# Fitting a nanobody to a bacterial thioesterase

The surface covered here is a patch of beta strands and adjoining loops on a thioesterase from a Planctomycetaceae bacterium. The binder is a nanobody, with a framework and three recognition loops, CDR1 to CDR3. Nothing has been made or tested, so all structures and binding effects are predictions.

Target sequence: MLSEHQIQIRVGYHEVDSMGRLYHGHYFTYFEKARLELLRASGRNYRDLEEAGHFVVVTQCGCRFLAAARYDDLLTVRVVVGEVRGARAEHEYQVFNQDNLIALGHATLAMVDRDGKVRRLPPSWRTAAPSGDDPE

Starting nanobody: QVQLQESGGGLVQPGGSLRLSCAASGFTFSKYYMRWYRQAPGEEREFVAFIDTNGRLANYADSVKGRFTISRDNGKNTLYLQMNSLKPEDTAVYFCVADTFRSPSSWGQGTQVTVSS

Predicted starting complex, target first:
């Protein structure tokens, strides 16, 4: 799997408040879009995973907002694969407006089966790890 | 507690070069995104450069692209800004900034850069 991916999203009129500022909740949609494209760029997609009985859930997420975005801004959304341990993966996100960092995001992902039981992430979800990574 | 100390500012003629350093302590430097900002008298703080935790991605304001280079040495806990082809418009106090998801941005006290003939 790729260790990072970037997409561009233009802020739409329906995504802004009455002052023309991007509503903070949409950042989480942007993170999801970036994660989906990371998976696709890695030669996979969620539909095929789910047909194979593998479901990805977000167990924790957050965003730190550093600057506002406005209608018609072209944002770059970067997803970076962090630590991958057993059934959990950590993703980090950065959002740039004209190369300026405007938000930092985080998500903890887990793999579950059709019954909702937590399952070990497939080996294909790992990136190249440093030799110092210990089993846990 | 995050501590950031800039150095390397000074007076330089147009077309000259300076290298700024930012010494970091009190946190795990390699876990933080780093930025340079600047502020000219009477102006708002302006983004200059960004570098990710491992140095693989760097972004620049349009006004400094091709002239400035951000870098970091995670072994020495130090952030750098190489400034070439300096112009009077680059005159400002330069700040290093440390960012992580888990805490508010931390700012250094700044170092003065003055570009004049």
């Amino acid at each position: 799997m790729l260790s990072e991916h970037q997409i561009q999203i233009r802020v739409g009129y329906h995504e802004v408040d009455s002052m023309g500022r991007l509503y903070h909740g949409h950042y989480f949609t942007y993170f999801e879009k970036a994660r989906l494209e990371l998976l696709r760029a890695s030669g996979r997609n969620y539909r095929d995973l789910e047909e194979a009985g593998h479901f990805v859930v977000v167990t924790q997420c957050g965003c730190r907002f550093l600057a506002a975005a406005r209608y018609d801004d072209l944002l770059t959304v970067r997803v970076v694969v962090g630590e991958v341990r057993g059934a959990r993966a950590e993703h980090e996100y950065q959002v740039f407006n004209q190369d300026n960092l405007i938000a930092l995001g985080h998500a903890t992902l887990a793999m579950v089966d059709r019954d909702g039981k937590v399952r070990r992430l497939p080996p294909s979800w790992r990136t190249a790890a440093p030799s110092g990574d210990d089993p846990e | 507690q995050v501590q950031l100390q800039e150095s390397g500012g000074g007076l330089v003629q147009p077309g000259g070069s300076l290298r700024l350093s930012c010494a970091a302590s009190g946190f795990t430097f390699s876990k933080y995104y780093m930025r340079w900002y600047r502020q000219a008298p009477g102006e708002e703080r302006e983004f200059v450069a960004f570098i990710d935790t491992n140095g693989r991605l760097a972004n620049y304001a349009d006004s400094v692209k091709g002239r400035f280079t951000i870098s970091r040495d995670n072994g020495k806990n130090t952030l750098y800004l190489q400034m070439n082809s300096l112009k009077p418009e680059d005159t400002a106090v330069y700040f290093c900034v440390a960012d992580t998801f888990r805490s508010p941005s931390s700012w250094g006290q700044g170092t003065q850069v003055t570009v004049s003939s």

Numbering runs sequentially along each chain, without an antibody scheme. Each step makes replacements in the binder and is compared with the working design, the best so far.

## Step 1

Problem: Binder Y33 in CDR1 hydrogen-bonds to target E92 and Q94 and packs against Q94 and L104. In CDR3, F101 rests on target G62, C63 and H106, while P104 grazes target R64. What follows Y33->H, F101->L and P104->Q?

Solution: The variant ranks far lower, with no reliable binding pose. Shrinking two aromatic side chains may remove too much packing, though no single replacement can be blamed.

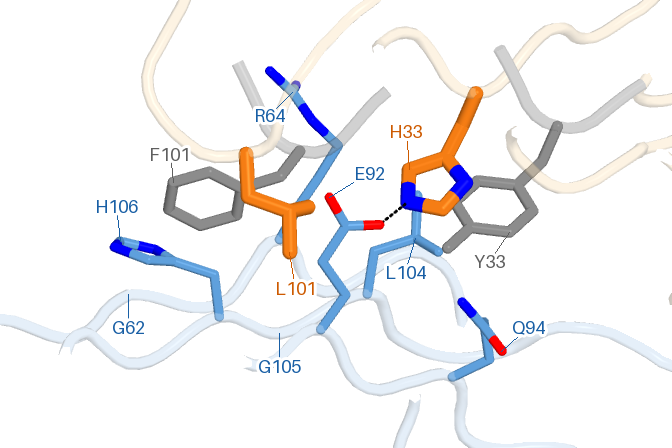
F101->L and Y33->H near target R64, E92, Q94 and H106, with old side chains gray, new ones orange and target residues blue. The close-ups each come from a single predicted structure, whose polar contacts are dashed; the text goes by what most predictions agree on, which may be fewer bonds.

## Step 2

Problem: In CDR2, binder F50 packs against target F96 and L101, and R56 brushes target S3 and E4. Binder F101 lies over target G62, C63 and H106. How do F50->Y, R56->H and F101->H fare?

Solution: The modelled interaction gets much weaker, and the binder cannot be placed with confidence. Both phenylalanines give way to more polar rings, which may suit their packing sites poorly.

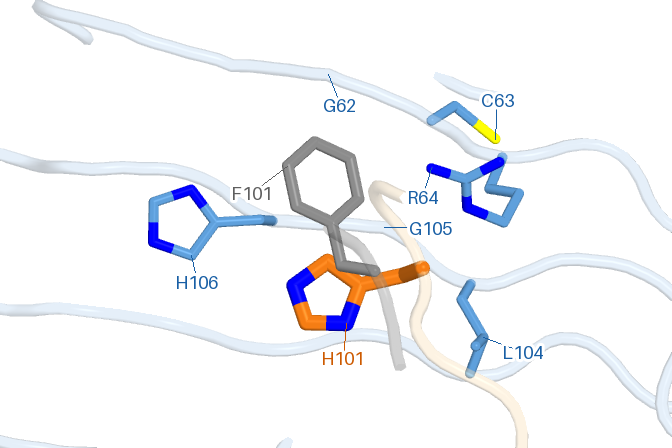
F101->H, laid onto the earlier pose, beside target G62, C63 and H106.

## Step 3

Problem: Binder D52 in CDR2 forms a salt bridge with target R78. Nearby, N59 touches target F96 and D99 and hydrogen-bonds to the latter's backbone. The backbone of S103 in CDR3 bonds to target R64. What do D52->N, N59->E and S103->N do?

Solution: They rank far lower, leaving the pose uncertain. Asparagine cannot keep the salt bridge, and glutamate would bring negative charge toward target D99. Either could contribute.

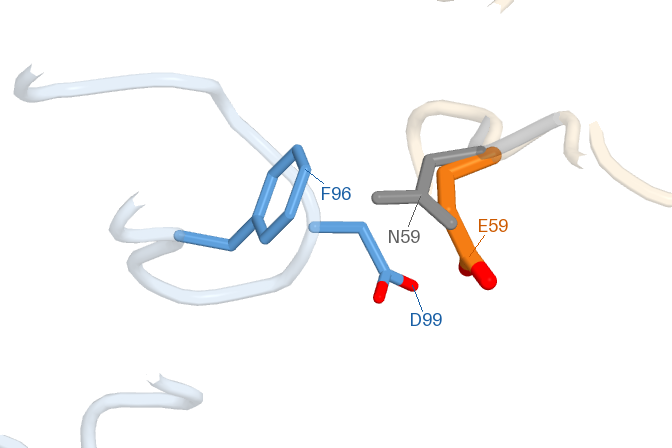
N59->E, laid onto the earlier pose, with target F96 and D99.

## Step 4

Problem: Binder L57 in CDR2 leans on target R78 and F96, while S103 meets target R64 through its backbone. What happens with L57->F and S103->F?

Solution: The modelled interaction gets stronger, and this becomes the working design. F57 keeps leucine's partners and also reaches target Q6, while F103 retains the backbone bond. The wider packing could help, but the replacements are not tested separately.

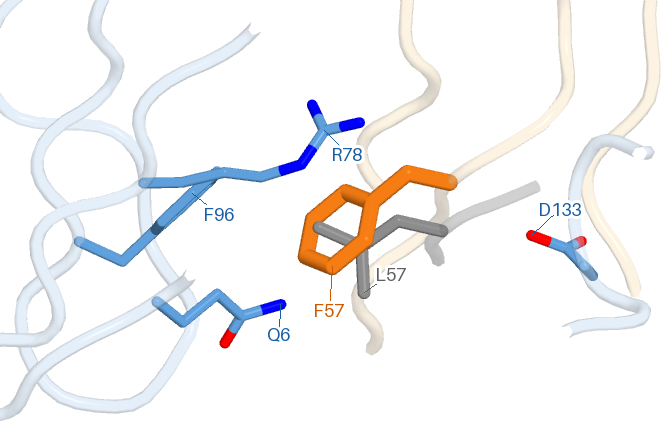
L57->F among target Q6, R78 and F96.

## Step 5

Problem: Binder Y33 bonds to target E92 and Q94, F57 spans target Q6, R78 and F96, and the F103 backbone holds target R64. Where do Y33->I, F57->W and F103->R rank?

Solution: Lower than the working design. I33 touches only target L104, W57 keeps only R78, and binder N59 loses its packing on target F96. R103 preserves the backbone bond. Lost hydrogen bonds and thinner packing are both plausible causes.

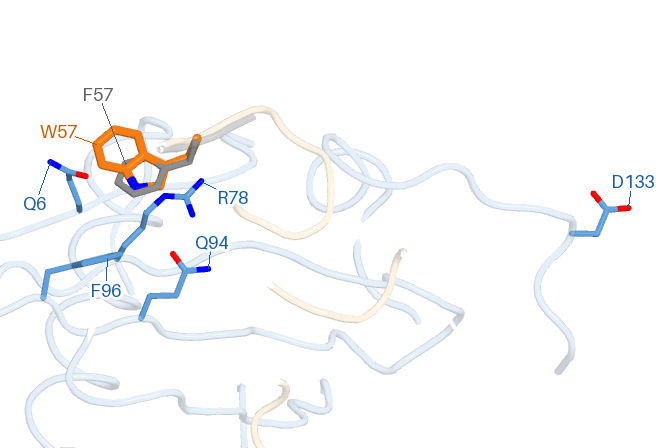
F57->W with target Q6, R78 and F96.

## Step 6

Problem: Binder Y33 combines hydrogen bonds to target E92 and Q94 with packing on Q94 and L104. What is the effect of Y33->F, which removes just the hydroxyl?

Solution: The modelled interaction gets weaker. F33 still packs on target L104 but loses E92 and Q94. This lone replacement suggests that the hydroxyl matters, tying the ring to polar target side chains.

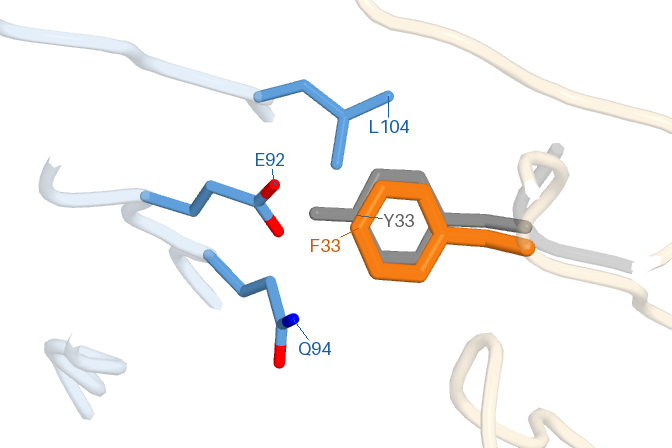
Y33->F beside target E92, Q94 and L104.

## Step 7

Problem: Binder R56 now skims target P130, and N59 sits against target F96 and D99, bonding to the D99 backbone. How does the design respond to R56->L and N59->R?

Solution: It ranks lower. L56 finds no lasting partner. R59 keeps the packing, forms a salt bridge with target D99 and moves its hydrogen bond to the target Q98 backbone. However, binder F101 loses target G62 and C63, so a local gain may come with a cost elsewhere.

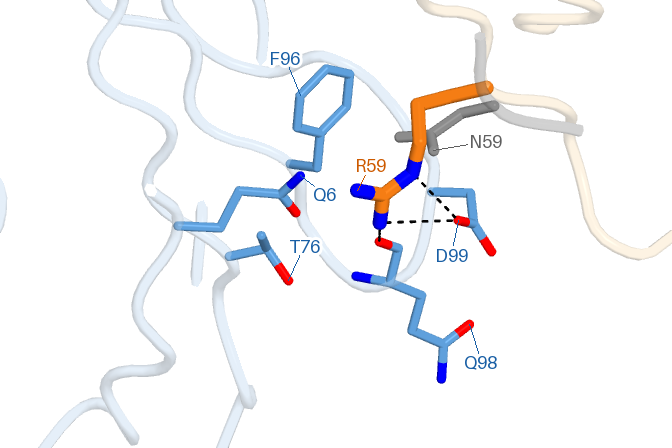
N59->R near target F96, Q98 and D99.

## Step 8

Problem: Binder Y33 engages target E92, Q94 and L104, G55 in CDR2 has no stable contact, and P104 lightly touches target R64. What comes of Y33->S, G55->P and P104->R?

Solution: A far lower rank, with no dependable pose. Serine probably cannot reach tyrosine's partners, proline may strain CDR2, and arginine could be repelled by target R64.

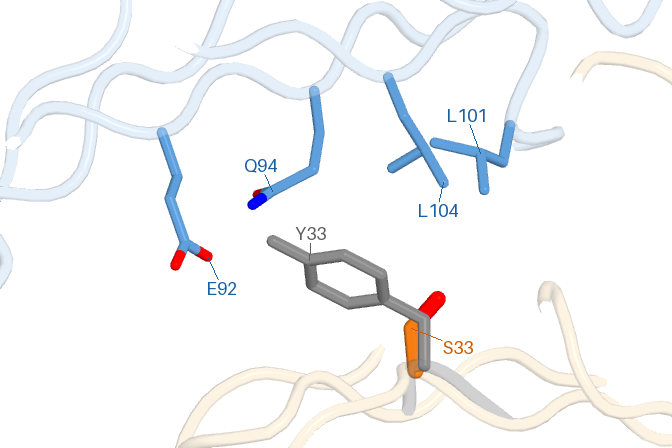
Y33->S, laid onto the earlier pose, facing target E92, Q94 and L104.

## Step 9

Problem: Binder Y33 hydrogen-bonds to target E92 and Q94, while R56 makes only glancing contact with target P130. What if Y33->F is paired with R56->H?

Solution: The modelled interaction gets much weaker. F33 packs on target E92 and Q94 without hydrogen bonds, and H56 has no persistent contact. The drop exceeds that for Y33->F alone, suggesting that R56->H adds a cost, although its contacts do not show why.

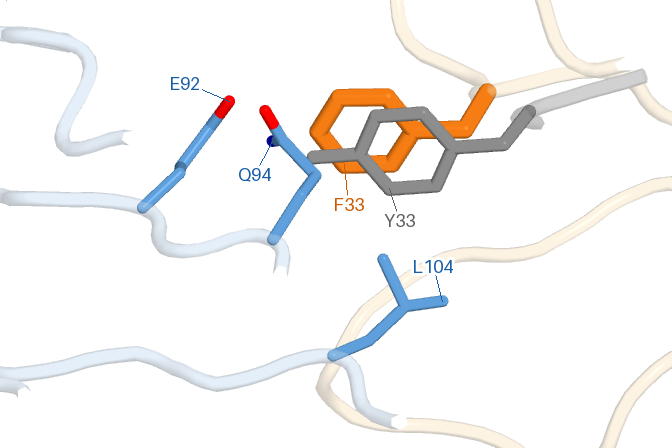
Y33->F with target E92, Q94 and L104.

## Step 10

Problem: Binder F50 is nestled against target Q94, F96 and L101, and the backbone of T100 in CDR3 bonds to target R64. How do F50->I and T100->L compare with the working design?

Solution: They rank far lower, and no convincing pose emerges. Isoleucine is hydrophobic but may not cover the patch as a flat ring does. The bulkier leucine might also disturb CDR3.

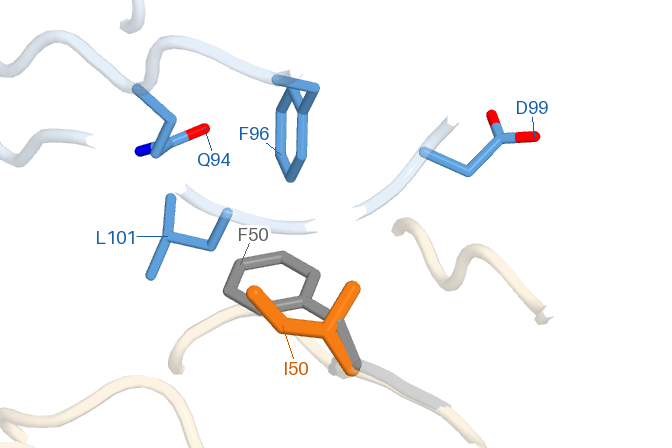
F50->I, laid onto the earlier pose, near target Q94, F96 and L101.

## Step 11

Problem: Binder R56 only just reaches target P130. What does R56->L do by itself?

Solution: The modelled interaction gets weaker, and L56 makes no consistent contact. So faint a lost contact hardly explains the result, though longer-range electrostatics or loop shape might. This replacement could also account for the decline in step 7, leaving N59->R unresolved.

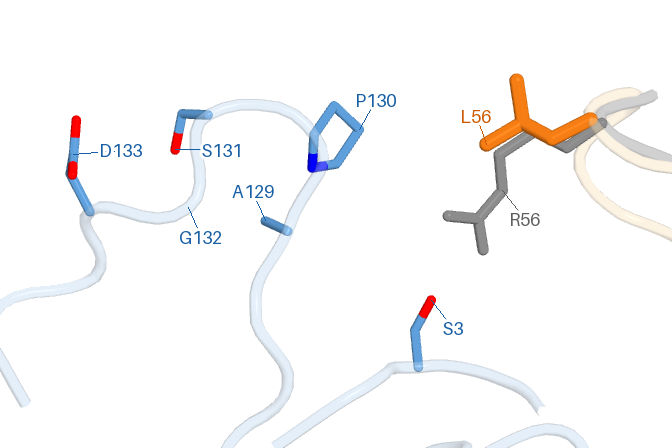
R56->L with target S3, P130 and D133.

## Step 12

Problem: Binder D52 pairs with target R78, while R56 and, in CDR3, R102 brush target P130 and R64, respectively. What results from D52->L, R56->K and R102->K?

Solution: The variant ranks far lower and lacks a trustworthy pose. The lysines conserve charge, whereas leucine deprives target R78 of its acidic partner. That makes D52->L the likeliest suspect, though it is not isolated.

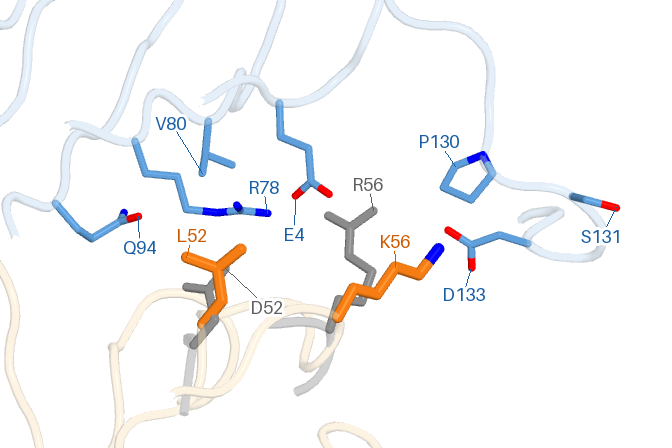
D52->L and R56->K near target E4, R78 and P130.

## Step 13

Problem: Binder F103 bonds to target R64 through its backbone, and P104 grazes the same residue. What changes with F103->G and P104->T?

Solution: The modelled interaction gets weaker. Both contacts survive, so they offer no explanation. Adding glycine and removing proline may loosen CDR3, making its bound shape costlier to hold.

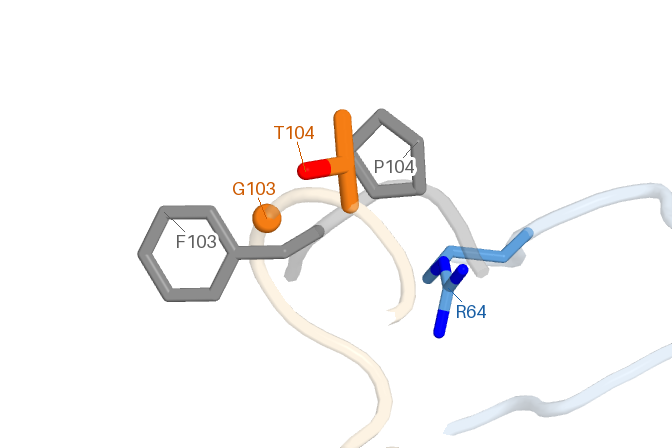
F103->G and P104->T beside target R64.

## Step 14

Problem: Binder F101 covers target G62, C63 and H106. How does F101->M fare?

Solution: It ranks higher and is carried into the working design. M101 keeps those partners, adds packing on target R64, L104 and G105, and makes a backbone bond to R64. In this setting, flexible methionine seems to follow the strand surface more closely than the ring does.

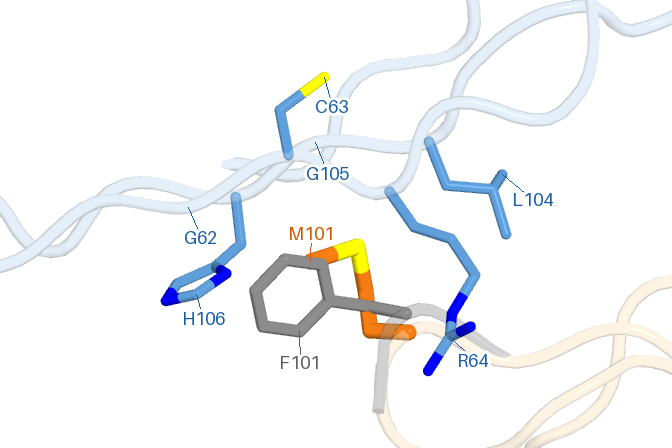
F101->M among target G62, C63, R64, L104, G105 and H106.

## Step 15

Problem: Binder Y33 bonds to target E92 and Q94, F50 packs on target F96 and L101, and the R102 backbone now bonds to target R64. What follows Y33->G, F50->K and R102->Q?

Solution: The modelled interaction gets much weaker, with no credible pose. Glycine removes the tyrosine side chain entirely, and lysine brings charge to a hydrophobic patch. Both are likely costs.

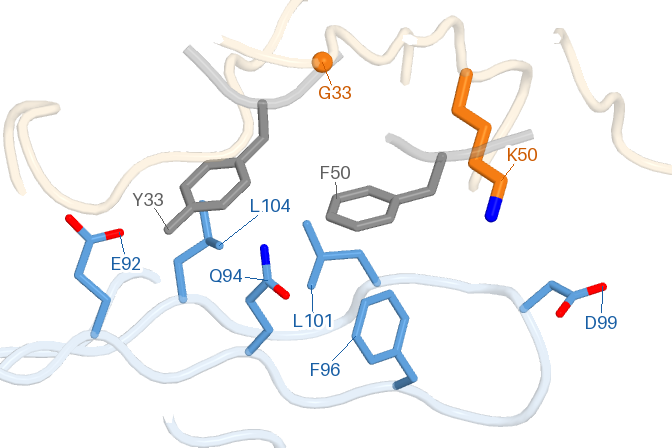
Y33->G and F50->K with target E92, Q94, F96 and L101.

## Step 16

Problem: Binder F57 touches target Q6, R78 and F96, the T100 backbone bonds to target R64, and M101 spreads from target G62 across to H106. Where do F57->L, T100->S and M101->F lead?

Solution: To a higher rank and a new working design. L57 gives up target Q6, and binder N59 loses target F96. S100 and F101 both bond to R64 through their backbones, and F101 keeps methionine's packing except on R64. Elsewhere, binder R35 gains a hydrogen bond to the backbone of target L101, and binder D99 now packs against that leucine.

Positions 57 and 101 are back to their starting residues, so the smaller serine may let CDR3 settle differently. Its effect is not tested alone.

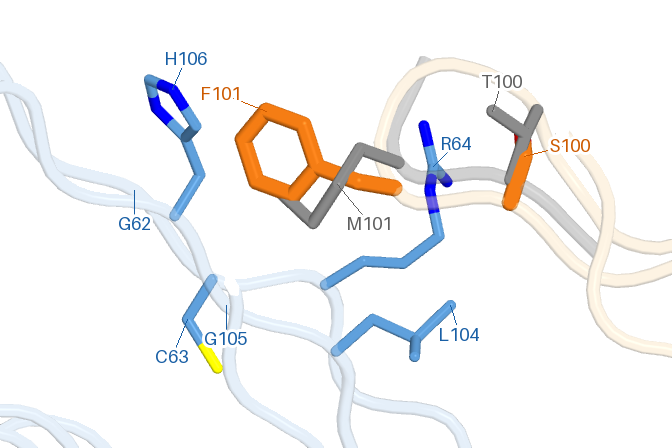
M101->F and T100->S near target C63, R64, L104 and H106.

## Step 17

Problem: Binder R56 lightly touches target S3, E4 and R78, while F101 packs on target G62, C63, L104, G105 and H106. What is the outcome of R56->I and F101->L?

Solution: The modelled interaction gets weaker. I56 has no stable partner, and L101 loses target G62 while keeping its other contacts. Leucine's shorter reach may matter, but step 11 shows that replacing R56 can be costly by itself.

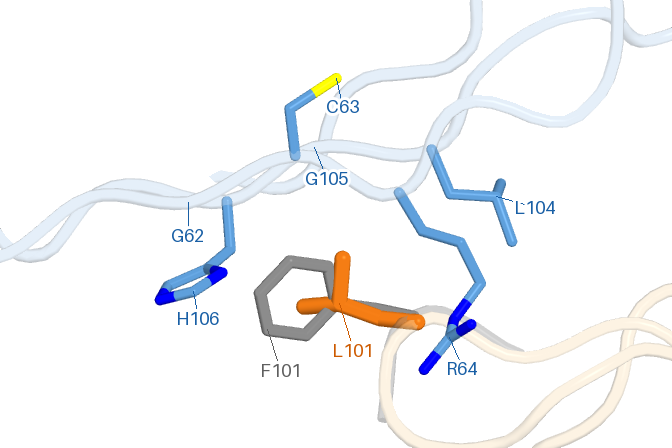
F101->L with target G62, C63, L104 and H106.

## The resulting design

The best design comes from step 16. It ranks far higher than the start and has a confidently predicted interface, yet differs only by T100->S and S103->F.

Final nanobody: QVQLQESGGGLVQPGGSLRLSCAASGFTFSKYYMRWYRQAPGEEREFVAFIDTNGRLANYADSVKGRFTISRDNGKNTLYLQMNSLKPEDTAVYFCVADSFRFPSSWGQGTQVTVSS

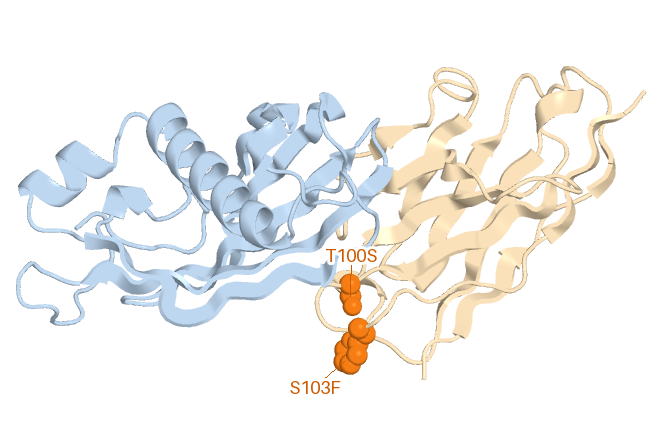
The whole final complex, target pale blue and binder pale orange, with side chains that differ from the start as orange spheres.

## What this target wants

The predictions favor tyrosine at binder position 33, with its hydroxyl bonding to target E92 and Q94. They also favor phenylalanine at 50 against target F96 and L101, aspartate at 52 opposite target R78, and leucine or phenylalanine at 57, although that evidence comes from combined replacements.

Binder positions 100 to 103 hold target R64 through their backbones. The best combination has a small serine at 100 and phenylalanine at 103. Position 101 suits a broad hydrophobic side chain, phenylalanine or methionine depending on context, lying across target G62, C63 and L104 to H106.

Binder R35 and framework Y37 hydrogen-bond to target N100, F47 packs alongside, and N59 and K65 engage target D99. Of these binder residues, only N59 is varied here.

The predictions argue against removing the Y33 hydroxyl or replacing R56, despite its faint contacts. More tentatively, they discourage losing the ring at 50 or the charge at 52, adding an acid at 59, and loosening the end of CDR3.